Recognition of a PqqD family protein by a minibinder

An arginine stood on an exposed strand of the target, a PqqD family protein from a Euryarchaeota archaeon, offering both a positive charge and a long stem to pack against. The starting minibinder, 68 residues long, laid a strand beside it and set two helices against the neighbouring surface. All structures and binding effects described here came from computation rather than experiment.

Target sequence: MILESLPTRNDVDWTFTDDGNVIIFQEKHLGRFERIIAELFRAPKIVRRTLDEMNSELWMLMDGENSLLEIISAMDDRFAESIAPVSERVAKSISLFVEQGLVAIIFDQEEVIWNTQPKED

Starting binder: DKEVRKEARKEVEEYQGNIPPVMGLLYKLLEKLKKIDPEGAIKFAELIPRIIKILPKLAESYEVIPFN

Structure prediction before any mutation:
Amino acid sequence: MILESLPTRNDVDWTFTDDGNVIIFQEKHLGRFERIIAELFRAPKIVRRTLDEMNSELWMLMDGENSLLEIISAMDDRFAESIAPVSERVAKSISLFVEQGLVAIIFDQEEVIWNTQPKED
Amino acid sequence: DKEVRKEARKEVEEYQGNIPPVMGLLYKLLEKLKKIDPEGAIKFAELIPRIIKILPKLAESYEVIPFN
């Protein structure tokens, strides 16, 4: 992952808990058969994902205006030894967000043409 | 839109994460189908493993994601 890259939240449904942490509501990726069965069993079509304090701070930093280097520095400043080795752990957490479709890696702030802000209830 | 988002959030928050005794339900449906359409019953019996395999994904409603 390139230090000058800009990890950026996608346009997803998220907000804050009462504790100030991040909660994300994400649609399940269901095929046609899975969707039919889900409707039959009245299973929910979205998943609620709550981030812990450190992941919540990381999430908020990924606004399309902070490079990976800046994000690592900010996380290190706030959490220090509790998240060491900071560079590896931040990069790993970001890569997991990318795999889940929650974050995109961009290289220019002007590439952000979508809403990265929390959505009010 | 906002109303759709609000309803979806409520739906997942009210979901208790349980799926009814699936094997009992599927077996009961299979037995009824055997009487009406035996050939369809064979096809339905072949679907049961596929249904069971996807149930955990369908039941998922909540996850805590810690920092790595």

Each round made swaps in the best binder so far, called the reference, and was judged against it.

Round 1 swapped Y to L at position 62, where the binder's strand packed against target R48. The swap was predicted to be damaging, and no reliable binding pose emerged. Leucine may have lacked the reach or the polar tip suited to this charged surface.

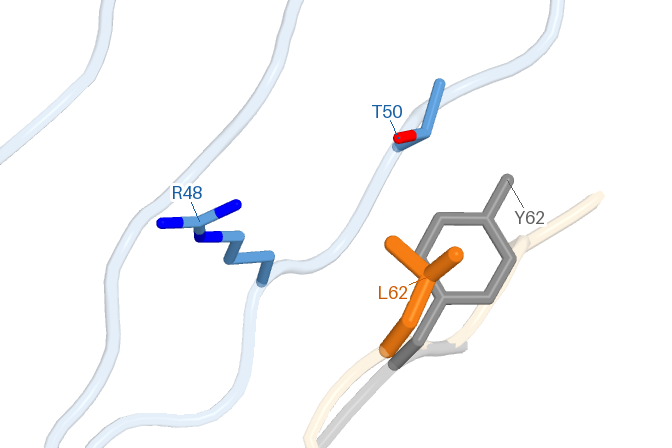
Y to L at position 62 beside target R48 and T50, with the old side chain gray, the new one orange and target residues blue. Only one of the repeated predictions is pictured each time, with dashes for its possible hydrogen bonds; a bond that most other predictions lack is treated as absent in the text.

Round 2 combined Y to P at position 62 with N to Q at position 68. The tyrosine lay against target R48, while the terminal asparagine touched target K92 and made backbone hydrogen bonds to R89 and S93. The pair was predicted to be damaging and left the pose uncertain. Proline often disrupts strands, but neither swap could be blamed alone.

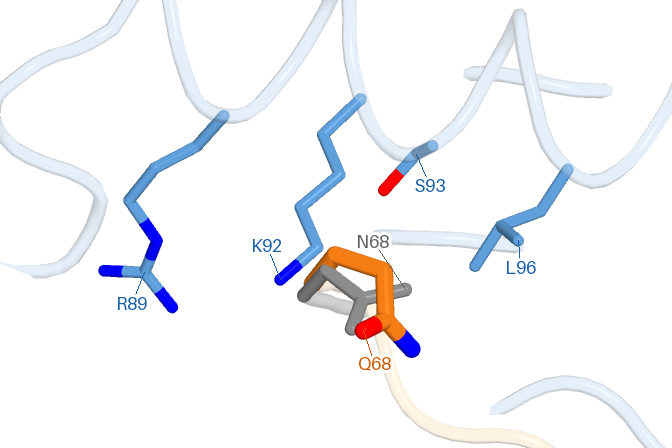
N to Q at position 68, near target R89, K92, S93 and L96.

Round 3 brought V to Q at position 64 and P to N at position 66, both in the binder's strand. The valine grazed target T50, and the proline's backbone hydrogen-bonded to target N55. Together the swaps were predicted to be advantageous, and this design became the reference. Both positions kept their contacts, while binder Y62 gained a hydrogen bond to target T50, binder V12 reached target R48 and binder F67 lost touch with target L58. Removing proline may have relaxed the strand, though the two effects were never separated.

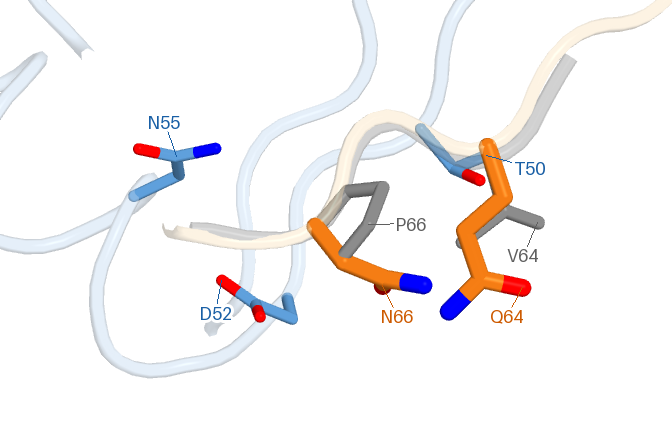
V to Q at position 64 and P to N at position 66, near target T50, D52 and N55.

In round 4, the swap was R to Y at position 50, on the binder's second helix against target F33. The prediction was a damaging effect. Tyrosine still touched F33, but binder V12 and E13 came away from target R48. The local contacts did not explain that distant change.

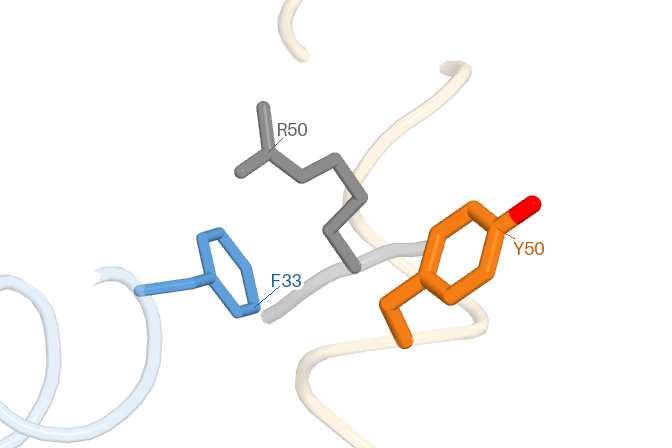
R to Y at position 50, beside target F33.

Round 5 tested V to T at position 22, a first-helix residue resting on target F41. This was predicted to be damaging. Threonine made no lasting target contact, and binder K2 and R5 also lost contacts. The two side chains are similar in shape, so the hydroxyl was probably a poor partner for the aromatic ring.

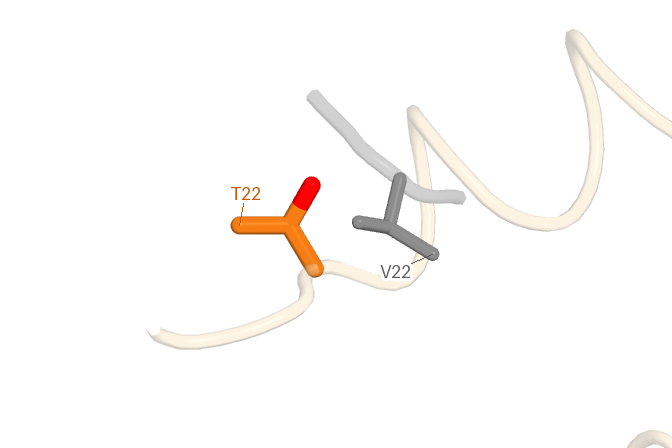
V to T at position 22, with the old binder overlaid on the new pose and no target residue near enough to draw.

Round 6 reversed a charge with R to E at position 5. The arginine had touched target D13 and K119 and hydrogen-bonded to the backbone of E120. A damaging effect was predicted. Glutamate held no stable contact, and binder R9 lost its salt bridge to target D13. The new negative charge may have been repelled by this acidic patch.

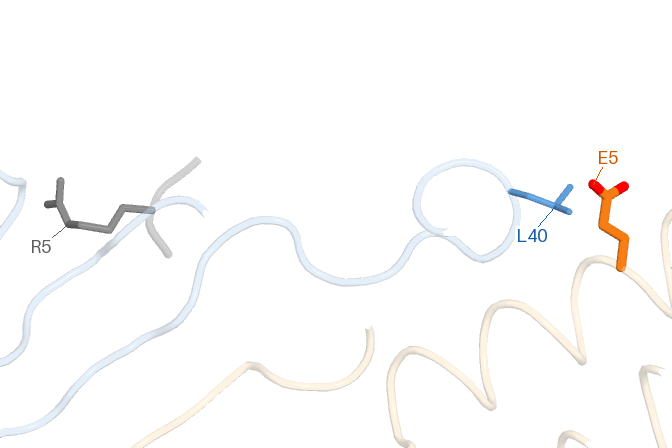
R to E at position 5, with the old binder overlaid on the new pose and target L40 shown.

Round 7 shortened a side chain with E to D at position 63, which paired with the backbone of target R48 and T50 and formed a salt bridge with R49. The swap was predicted to be damaging. Aspartate kept these interactions and added a hydrogen bond to T50, but binder R5 and R9 lost contacts. Its shorter reach may have shifted the binder, and aspartate is also less comfortable in strands.

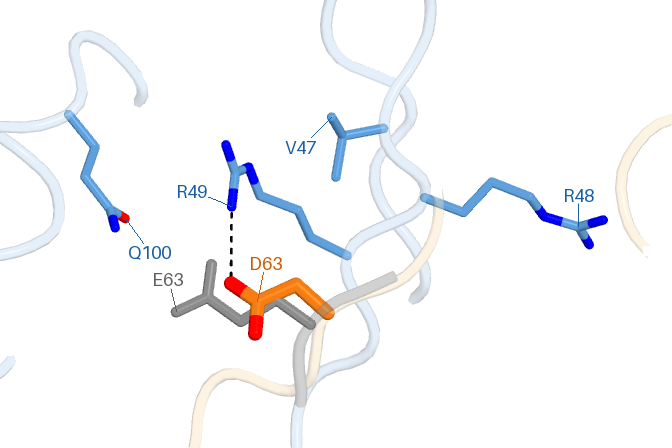
E to D at position 63, near target V47, R48, R49 and Q100.

Round 8 made the swap F to G at position 67. The ring sat in a target pocket lined by M54, N55, M75, I83, R89, V90 and S93, with its backbone hydrogen-bonded to D52. The change was predicted to be severely damaging, and no dependable pose remained. Glycine presumably left the pocket empty and loosened the binder's tail.

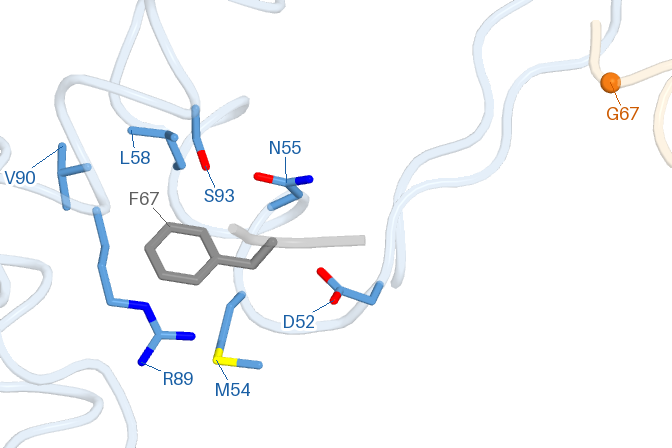
F to G at position 67, overlaid on the earlier pose near target D52, M54, N55, R89, V90 and S93.

Round 9 tried I to S at position 65, which packed against target R49 and L51 while its backbone bonded to T50, D52 and N55. This too was predicted to be severely damaging, with the binder's placement unresolved. Serine could offer the same backbone bonds, so the likely losses were isoleucine's hydrophobic bulk and its preference for strands.

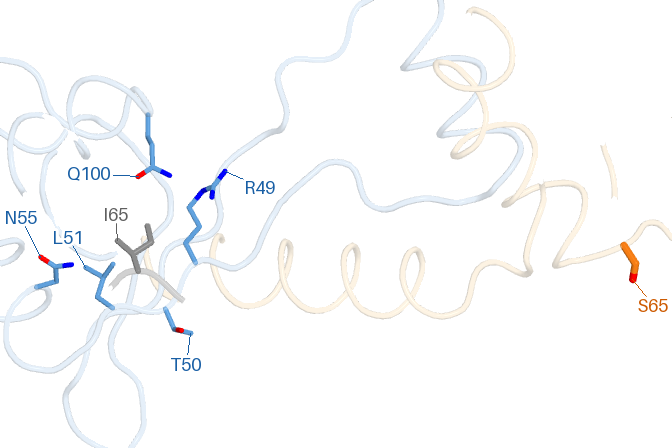
I to S at position 65, overlaid on the earlier pose near target R49, T50, L51 and N55.

Round 10 added a methyl group through V to I at position 12, where the binder's first helix met target F25, P44, I46 and R48. The addition was predicted to be damaging. Isoleucine kept no regular target contact, and binder K2 and R5 lost contacts too. The larger side chain may not have fitted that arrangement of the helix.

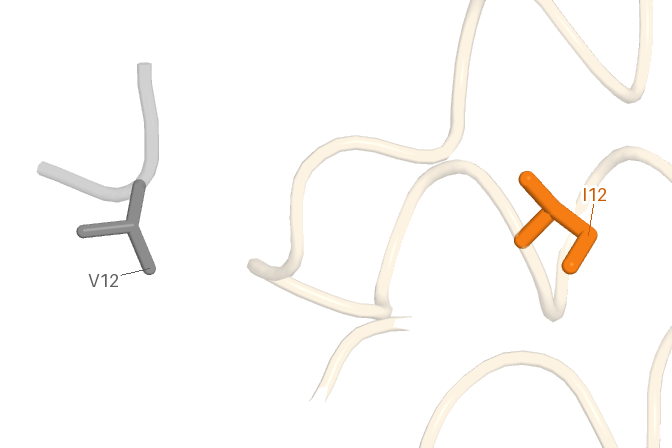
V to I at position 12, with the old binder overlaid on the new pose and no target residue near enough to draw.

In round 11, L to F at position 58 altered a residue nestled among target L30, E34, I37 and A38, with a backbone hydrogen bond to target K28. The prediction was severely damaging, and the binder found no convincing pose. A rigid ring was probably too bulky for the space leucine occupied.

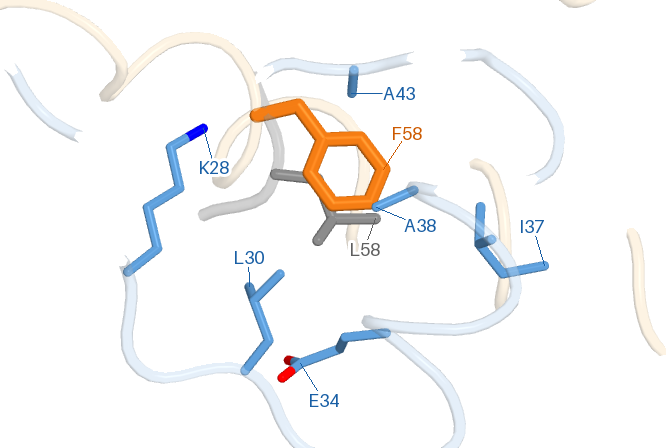
L to F at position 58, among target K28, L30, E34, I37, A38 and A43.

Round 12 swapped Y to R at position 62, where the tyrosine now touched target R48 and hydrogen-bonded to T50. The swap was predicted to be tolerated, with no clear change, and the reference stayed. Arginine packed against R48 despite their like charges but lost the T50 contacts. Set beside leucine and proline, it suggested that a long side chain with a flat, polar end suited this position.

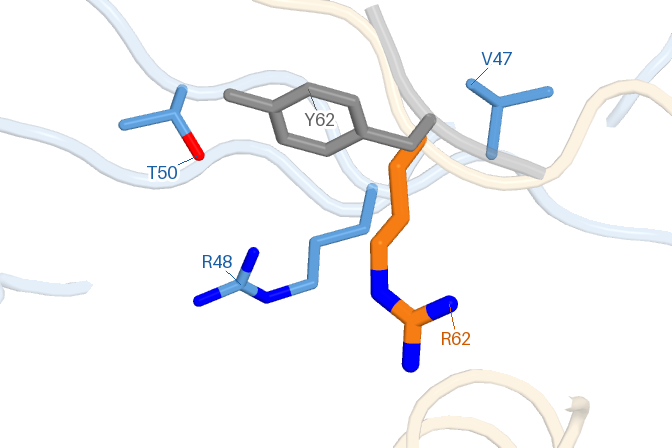
Y to R at position 62, near target V47, R48 and T50.

Round 13 paired E to A at position 13 with F to I at position 67. The glutamate had touched target R48, and the phenylalanine filled the pocket by target M54 and V90. The combination was predicted to be severely damaging and gave no trustworthy pose. Isoleucine may have filled the pocket poorly, although the lost glutamate could also have contributed.

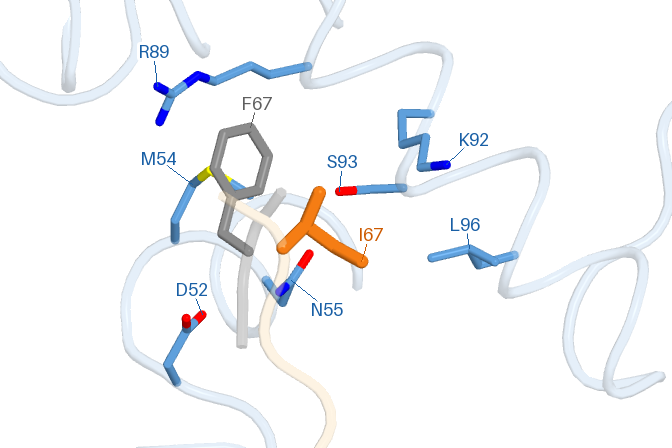
F to I at position 67, near target D52, M54, N55, R89 and S93.

Round 14 placed a different ring in that target pocket, with F to H at position 67. Here again the predicted effect was severely damaging, and no pose was well defined. Histidine is smaller and more polar, which suggested that the methionine-lined pocket needed a large nonpolar ring.

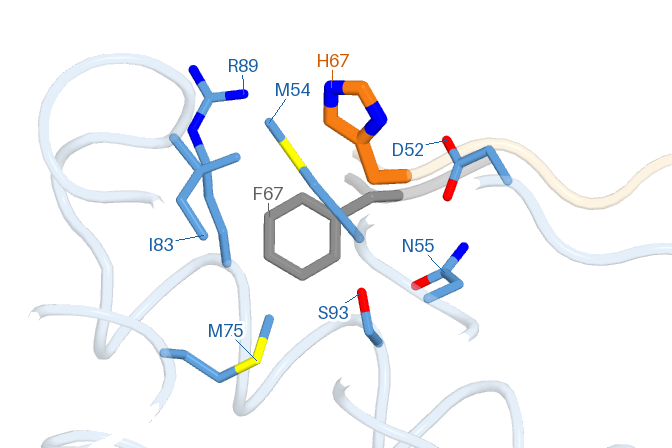
F to H at position 67, among target M54, N55, M75, I83, R89 and S93.

Round 15 introduced I to E at position 54, where the binder's second helix pressed on target F33, E34 and I37. The swap was predicted to be severely damaging, leaving the pose in doubt. It probably forced a charge against hydrophobic residues and next to the like charge of E34.

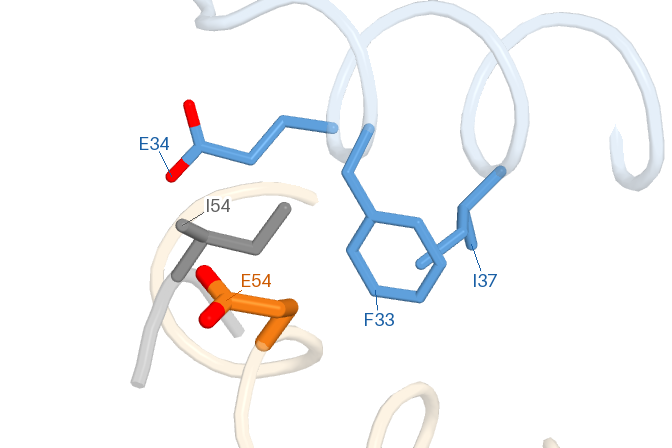
I to E at position 54, beside target F33, E34 and I37.

Round 16 swapped K to E at position 28, a residue of the binder's first helix with no persistent target contact. The swap was predicted to be strongly advantageous, and the design became the reference. Glutamate made no persistent contact either, but the helix sat differently: binder V4 gained target I23 and R48, binder D1 came near the like-charged target D18, and binder K2 and R5 lost contacts. The new charge may have acted within the binder or at long range, as direct contacts did not explain the gain.

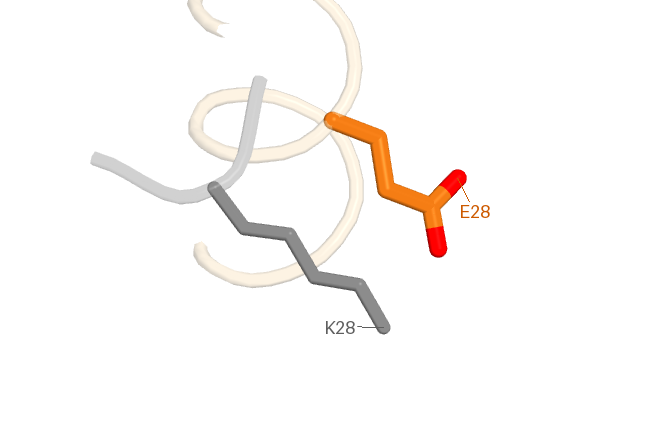
K to E at position 28, with the old binder overlaid on the new pose and no target residue near enough to draw.

That design was the best overall, with a confidently modelled interface and predicted binding far better than the start. It carried V to Q at position 64, P to N at position 66 and K to E at position 28.

Final binder: DKEVRKEARKEVEEYQGNIPPVMGLLYELLEKLKKIDPEGAIKFAELIPRIIKILPKLAESYEQINFN

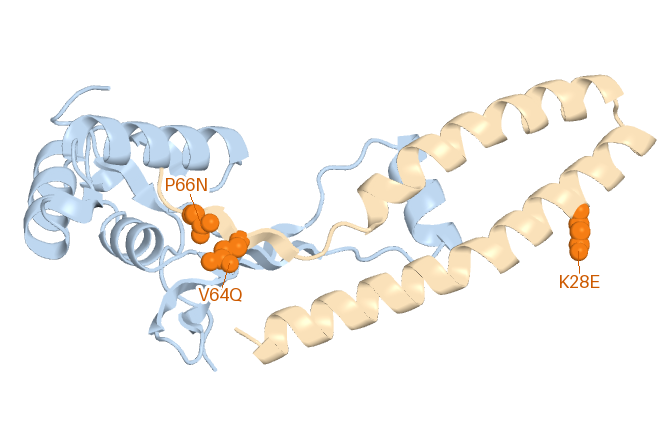
The final complex, with the target pale blue, the binder pale orange and side chains that differ from the start as orange spheres.

The predictions favored a binder strand paired with target R48 to D52, with phenylalanine at binder position 67 filling the pocket and isoleucine at 65 against target L51. Along that strand, they preferred glutamate at 63 facing target R49, tyrosine or arginine at 62, and glutamine and asparagine together at 64 and 66. On the helices, they favored nonpolar residues of the right size: binder I54 and L58 against target I37 and its neighbours, and binder V22 in the hydrophobic cluster around target F41. Away from direct contact, they preferred glutamate to lysine at binder position 28. The main things to avoid were smaller or polar side chains at 65 and 67, a charge at 54, a hydroxyl at 22 and extra bulk at 58.